# Nanobody edits against a Cetobacterium sulfurtransferase

The target is a rhodanese-related sulfurtransferase from Cetobacterium.

Target sequence: MIIEIGKEKALELLNNHQIMVIDARSAEEVEESETLTEDTINLTTEDKNHFDMMVNMLPKDVEYLIYSNNGISSLRLARTLEELGFERIYNLTDGIENFNVEMGS

Starting nanobody, numbered sequentially along the chain: QVQLQESGGGLVQAGGSLRLSCAASGSDFSIKRMGWYRQAPGKLRELVAAIRSDDSTSYADSVKGRFTISRDNAKNTVYLQMNSLKAEDTAVYYCNAFVSSLRYTSPYWGQGTQVTVSS

The predicted pose of the binder on its target:
Amino acid sequence: MIIEIGKEKALELLNNHQIMVIDARSAEEVEESETLTEDTINLTTEDKNHFDMMVNMLPKDVEYLIYSNNGISSLRLARTLEELGFERIYNLTDGIENFNVEMGS
Amino acid sequence: QVQLQESGGGLVQAGGSLRLSCAASGSDFSIKRMGWYRQAPGKLRELVAAIRSDDSTSYADSVKGRFTISRDNAKNTVYLQMNSLKAEDTAVYYCNAFVSSLRYTSPYWGQGTQVTVSS
């Protein structure tokens, strides 16, 4: 099940539920940018060997918050994970770009 | 690769205490976070407690004040002291570690240990 969410719901999940967080951006983008949390996991289909390894390691019965720059590639990743049996995925609709700007960094 | 080994689960009466341990072993690695998740039958796996490399901690609301997470960096081991146990704490408890390797952070999971709280 994929649930599209905005910033307020994402903050609730981060602060109150300590949700597991996936960054769907490329490894290069993550290395050069801030992530949503210190515990954020990077997962992208661009690195197939890493993707396959991670999908085998990630529990499918845990809630995930998934994001990208603007919510588009993360929604695509969320759909792929749902097809692989991941039970509950929240997608940050407007991505980290809108999230960080409103926070005032 | 990293392997996680849990111990300390078992049967305990309500109001009692248990201490879980999880040791990390394997190749050279950098642990960013260790913690505990739990799963009751028919439910999603939920975070119980976590401790990061800077010693900051996080707890689920349902366990605050009753559970304490700690670690021994020399042994790459995390502990969960569970006090004032209740029937709703009955679950399989999974050790979890977030490990930095090369350009990625990867989560690792233990096999789980059963905790049963009888009333």

All structures are computed, and each change in binding reflects a prediction of the variant's interface rather than a measurement.

## CDR3, the target's helices and the Asp39 loop

The combination of R52H, R103W and P107V, compared with the starting design, is predicted to reduce affinity. In CDR2, His52 trades a salt bridge to the target's Asp39 for a hydrogen bond and close contact. In CDR3, Trp103 still lies against the target's Ala27 and Glu31 but cannot form arginine's salt bridges to Glu28 and Glu31. Val107 keeps the target's Ile41 and gains Met20, but leaves Met54 and Leu58. Any of these edits could contribute. The starting design remains the template, the best design so far, on which each mutant is built.

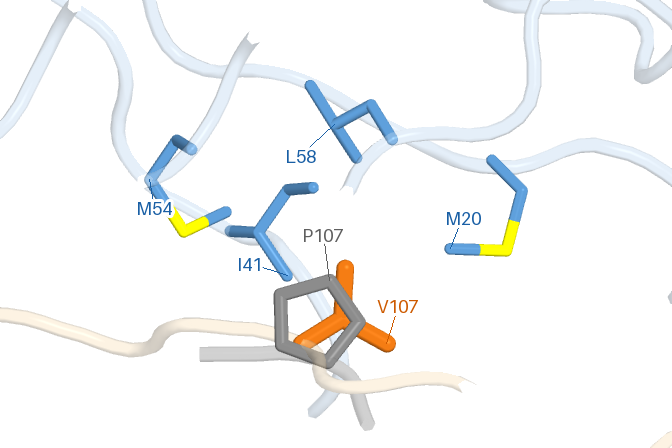
P107V beside the target's Met20, Ile41, Met54 and Leu58, with the old side chain gray, the new one orange and target residues blue. These views use one predicted model apiece and draw its polar contacts as dashes; the text goes by what most predictions agree on, which may be fewer bonds.

The Y104S mutant is expected to bind about as avidly as the template. Tyr104, in CDR3, rests against the target's Ala27, Asn42 and His50 and hydrogen-bonds to Asp47. Serine holds none of these, and the binder's Arg103 loses contacts too. This part of the loop apparently contributes less than its contacts suggest.

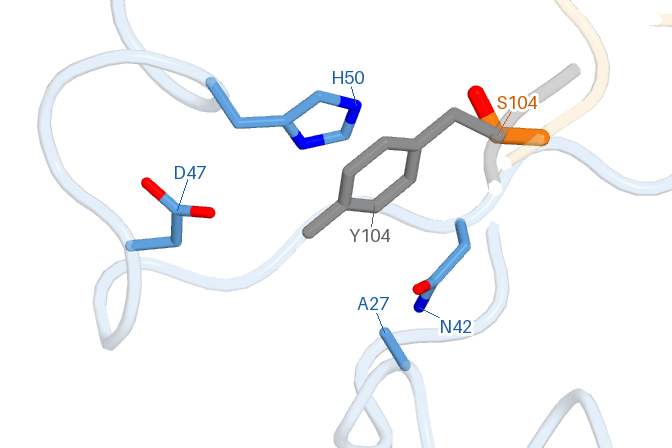
Y104S with the target's Ala27, Asn42, Asp47 and His50.

The binder is altered by Y104R. Its predicted grip on the target stays much as it was. Arg104 forms a salt bridge with the target's Asp47 and a hydrogen bond with His50, while neighboring Arg103 loses its salt bridges. The charges are well matched, but the gain may simply offset the loss.

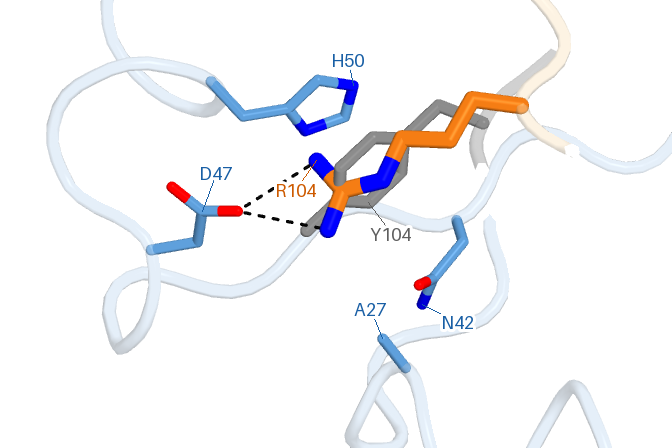
Y104R with the target's Ala27, Asn42, Asp47 and His50.

S58T, compared with the template, is predicted to preserve affinity. This CDR2 position touches the target's Gln18 as either serine or threonine, and the extra methyl group finds no new partner.

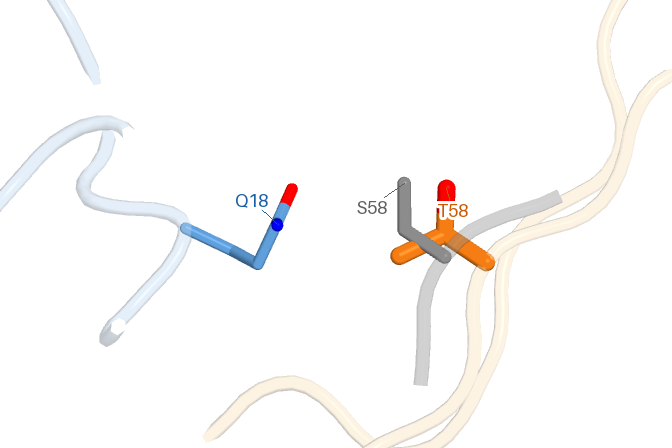
S58T beside the target's Gln18.

The R33H, F98G and P107R mutant is expected to bind far less avidly than the template. It cannot be placed on the target with confidence, so only the old contacts offer clues. The edits remove CDR1's salt bridge to the target's Asp39, strip away the CDR3 ring that covers Met20, Asp39 and Ile41, and put a charge where Pro107 meets the target's hydrophobic Ile41, Met54 and Leu58. Each is a plausible cause.

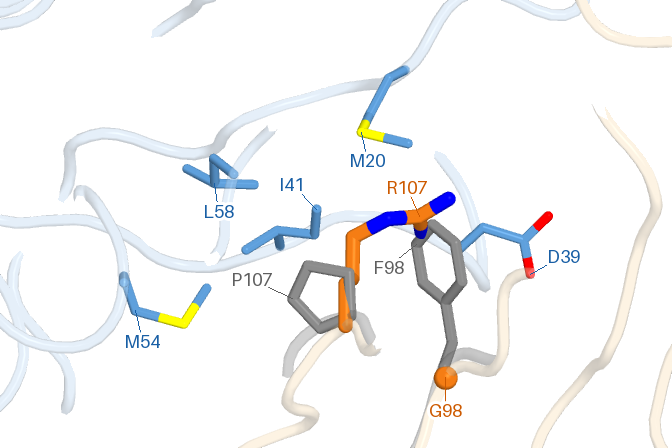
P107R and F98G, laid onto the earlier design's pose, with the target's Met20, Asp39, Ile41, Met54 and Leu58.

The binder is altered by F98Y, T105P and P107E, all in CDR3. Its modelled grip is about the same. Tyr98 stays against the target's Asp39 and hydrogen-bonds to the backbone of Thr40. Pro105 reaches the target's Met53 and Met57, where threonine only grazed the surface, and Glu107 lies along Met20, Ile41 and Leu58. Proline at 107 is thus replaceable, at least in this company. The template is unchanged.

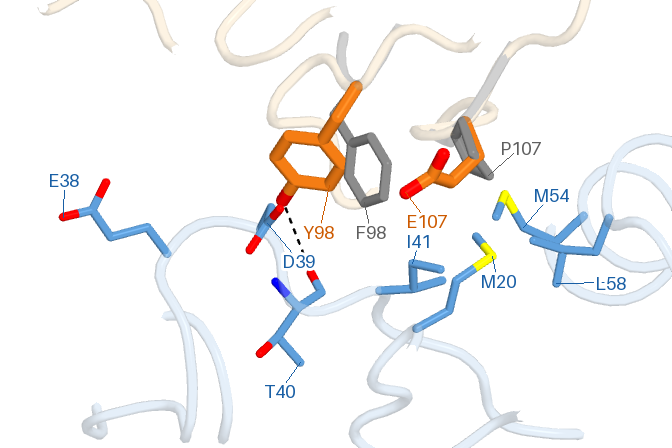
P107E and F98Y with the target's Met20, Asp39, Thr40, Ile41, Met54 and Leu58.

The pairing of R103L and Y104L, compared with the template, is predicted to preserve affinity. Leu103 has no lasting partner, and Leu104 only brushes the target's Asn42 and His50. The salt bridges to the target's Glu28 and Glu31 and the hydrogen bond to Asp47 vanish at no evident cost, perhaps because exposed polar groups are nearly as well served by water.

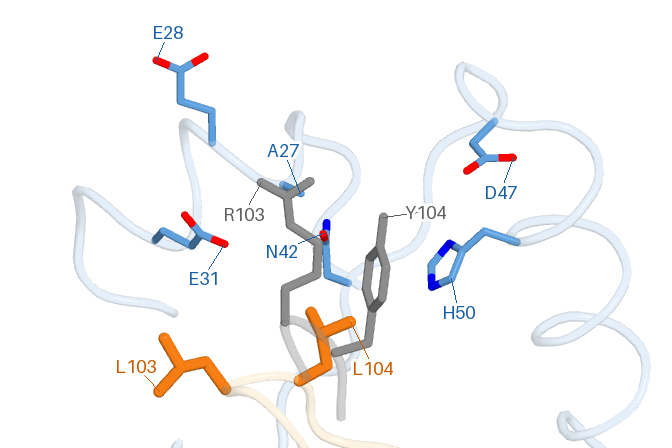
Y104L and R103L with the target's Ala27, Glu28, Glu31, Asn42, Asp47 and His50.

## CDR2 and the acidic surfaces

The R52K, R103N and Y108F mutant is expected to bind less avidly than the template. Lys52 pairs with the target's Glu38 instead of Asp39, Asn103 falls out of contact, and Phe108 meets the target's Met57 just as tyrosine did. Since Arg103 has already been replaced without penalty, suspicion falls on position 52, though that edit is not isolated.

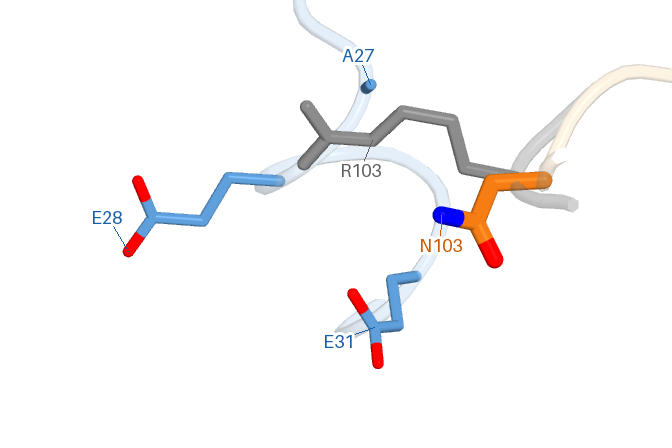
R103N with the target's Ala27, Glu28 and Glu31.

The binder is altered by S58N and R103N. Its computed grip is essentially unchanged. Asn58 keeps the contact with the target's Gln18, while Asn103 merely skims Glu31 and the binder's Tyr104 loses its bond to the target's Asp47. That R103N is tolerated here points to R52K or Y108F as the source of the previous decline.

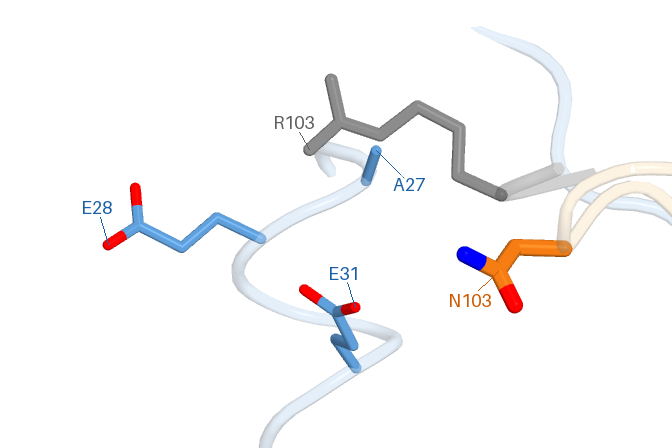
R103N near the target's Ala27, Glu28 and Glu31.

The pairing of S56R and T105M, compared with the template, is predicted to enhance affinity. Ser56 in CDR2 had no steady partner, whereas arginine reaches the target's Glu38 and forms a salt bridge. Met105, like the threonine before it, touches the target only lightly. The binder's Lys32 loses its hydrogen bond to the Glu38 backbone. The new charge pair on this acidic loop is the likelier explanation, but the edits are not separated. This mutant becomes the template.

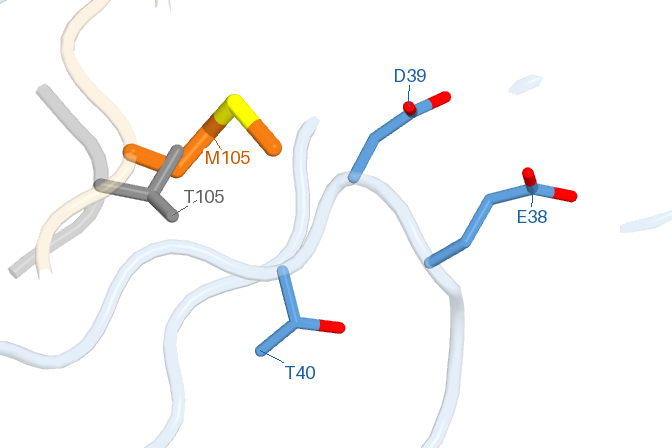
T105M beside the target's Glu38, Asp39 and Thr40.

## CDR1 and the His50 side of CDR3

The K32R mutant is expected to bind much as the new template does. Neither lysine nor arginine at this CDR1 position holds a steady target contact, and the charge is conserved.

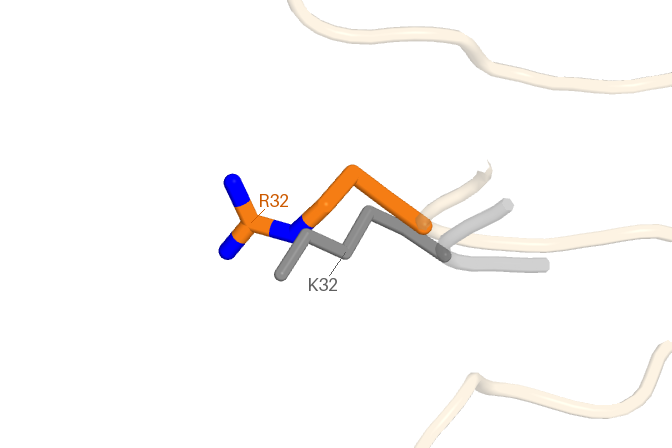
K32R, with no target residue close enough to be drawn.

The binder is altered by Y104L. Its predicted grip is kept about as it was. In this template Tyr104 leans only on the target's His50, and leucine does the same, so the aromatic ring and hydroxyl appear unnecessary.

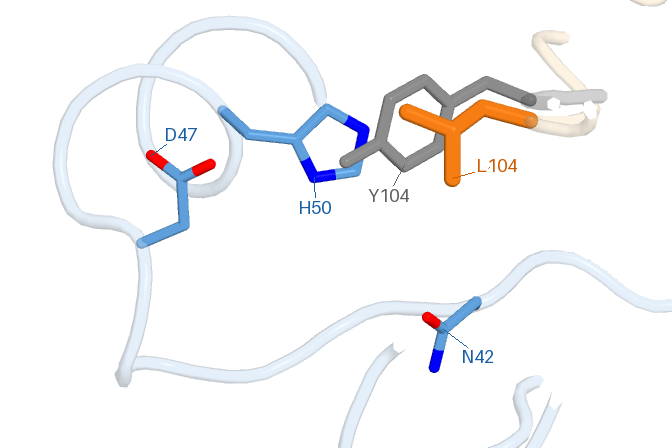
Y104L with the target's Asn42, Asp47 and His50.

The combination of K32R and Y104L, compared with the template, is predicted to preserve affinity. Arg32 again finds no partner. This time Leu104 slips off the target's His50, while the binder's Met105 settles against the target's Asp39. Edits that are neutral separately remain so together, and neither is kept.

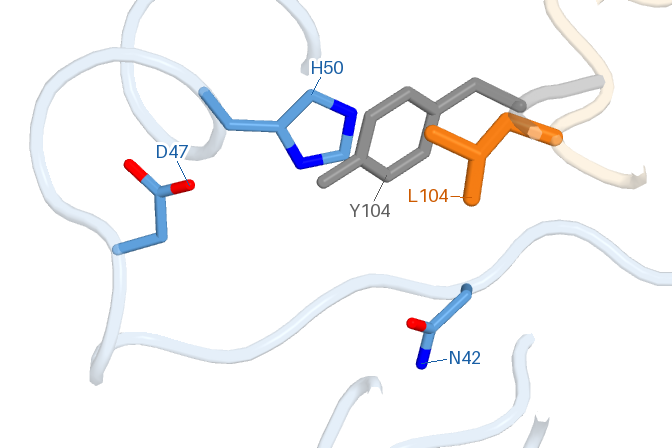
Y104L, in the double mutant, near the target's Asn42, Asp47 and His50.

The R33G, Y104V and P107K mutant is expected to bind far less avidly than the template. The nanobody adopts a different pose. Gly33 cannot make the salt bridge to the target's Asp39, and Lys107 takes up that acid, keeping Ile41 but leaving Met20 and Leu58. Val104 ends up at the target's Gln18, instead of His50. As in the earlier large drop, loss of Arg33 coincides with a positive charge at 107, so their effects cannot be told apart.

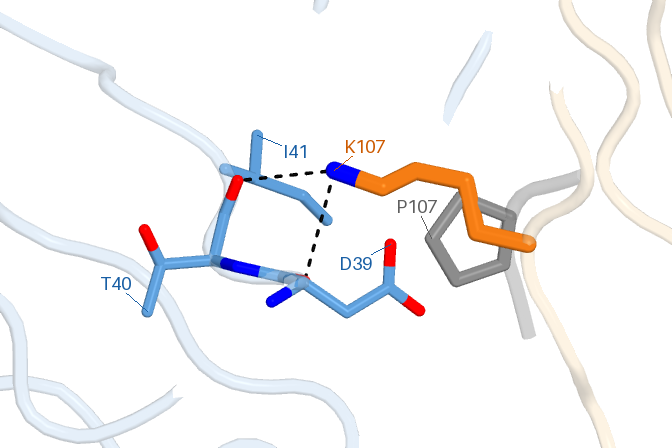
P107K with the target's Asp39, Thr40 and Ile41, the old binder laid onto the new pose.

## The Gln18 edge and the methionine-rich helix

The binder is altered by D28T, S58I and L102G. Its modelled grip is tightened. Ile58 replaces serine's hydrogen bond to the target's Gln18 with nonpolar contact, and the framework's Tyr37 gains contact with the target's Val62. Positions 28 in CDR1 and 102 in CDR3 have no steady partner before or after. Removing a negative charge might help against an acidic target, and glycine might relax the loop, but the contacts do not settle the cause. All three edits enter the template.

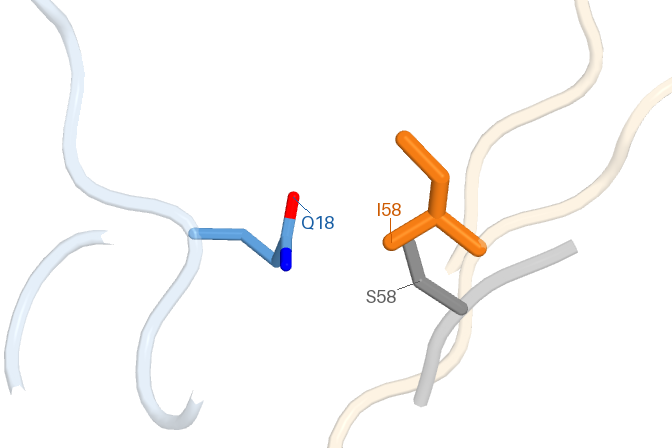
S58I beside the target's Gln18.

S106Y, compared with that template, is predicted to enhance affinity. Ser106 in CDR3 only grazes the target's Met54 and Met57. Tyrosine spreads across His50, Met53, Met54 and Met57 on the same helix and hydrogen-bonds to His50. Flexible, nonpolar methionines fit well around an aromatic ring, so the gain probably comes from covering a patch that serine left open. Neighboring Arg103 and Tyr104 also recover contacts. The improvement belongs to this single edit, which joins the template.

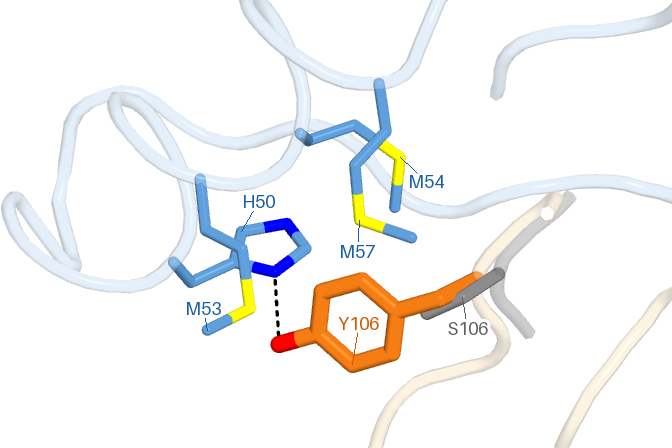
S106Y with the target's His50, Met53, Met54 and Met57.

The R33Y, F98R and R103L mutant is expected to bind far less avidly than the template. Tyr33 only brushes the target's Asp39. Arg98 takes over the salt bridge but gives up phenylalanine's contact with Met20, and Leu103 retains only a contact with Glu31. The binder's Tyr106 and Trp109 also lose hydrogen bonds. R103L was tolerated earlier, which points toward positions 33 and 98 and suggests that a salt bridge to Asp39 from elsewhere is no substitute.

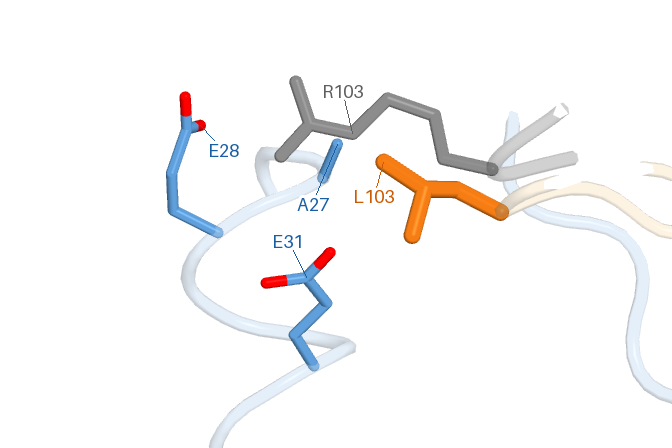
R103L with the target's Ala27, Glu28 and Glu31.

The binder is altered by F98L and Y104H. Its computed grip stays about the same. Leu98 remains against the target's Asp39 but leaves Met20, and His104 keeps only the contact with the target's His50. Tyr106 again loses its hydrogen bond. Neither that bond nor the contact from 98 to Met20 therefore seems essential, and a bulky, uncharged side chain may be enough at 98.

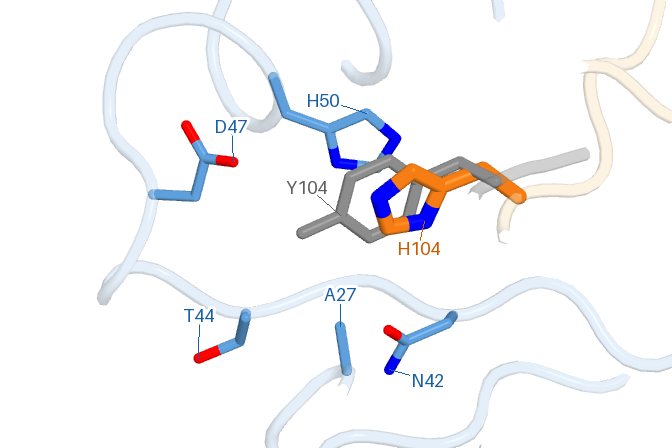
Y104H with the target's Ala27, Asn42, Thr44, Asp47 and His50.

The pairing of R52I and Y106K, compared with the template, is predicted to reduce affinity sharply. Arg52 in this template forms salt bridges with the target's Glu38 and Asp39, whereas isoleucine scarcely reaches Glu38. Lys106 touches only Met53 of the patch that tyrosine covered, and the binder's Trp109 loses its hydrogen bond to the backbone of the target's Met57. Charge pairing and hydrophobic cover are lost together, and both probably matter.

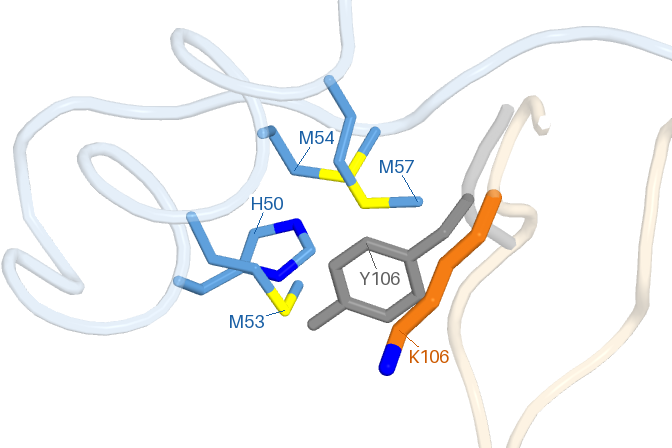
Y106K with the target's His50, Met53, Met54 and Met57.

## What the target wants from a binder

The best design carries D28T, S56R, S58I, L102G, T105M and S106Y. It has a confidently modelled interface and is predicted to bind far better than the start.

Final sequence: QVQLQESGGGLVQAGGSLRLSCAASGSTFSIKRMGWYRQAPGKLRELVAAIRSDDRTIYADSVKGRFTISRDNAKNTVYLQMNSLKAEDTAVYYCNAFVSSGRYMYPYWGQGTQVTVSS

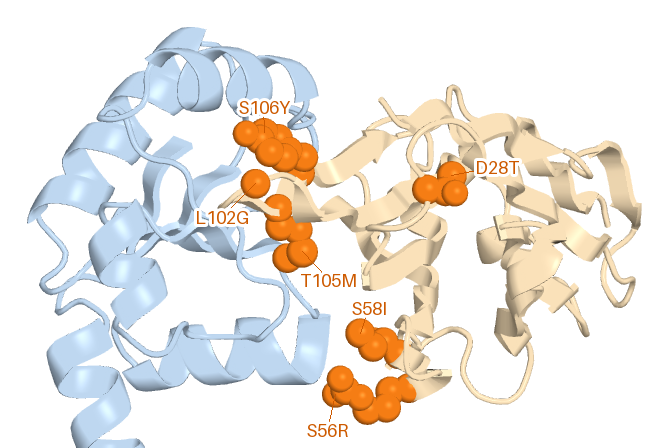
The final complex, with the target pale blue, the binder pale orange and side chains that differ from the start as orange spheres.

The predictions favor arginines at binder positions 33, 52 and 56, facing the target's Glu38 and Asp39. Every mutant that replaces Arg33 or Arg52 fares worse, even with lysine at 52, although all of them carry other edits too.

They also favor hydrophobic cover. Tyr106 on the target's His50, Met53, Met54 and Met57 is the only gain traced to one edit. Position 98 suits phenylalanine and tolerates tyrosine or leucine, while Pro107 fits against the target's Ile41, Met54 and Leu58. The framework supplies further contacts, untested by any edit: Gln39, Leu44 and Arg45 around the target's Asp61, and Trp109 against its Met20 and Pro59.

Binder positions 32, 103 and 104 appear permissive, and position 58 accepts several uncharged side chains. The predictions argue against glycine at 98 and against positive charges at 98, 106 or 107, each seen only in combined edits with large losses. On this acidic target, positive charge appears most useful beside the Glu38–Asp39 loop, with uncharged bulk over the methionines.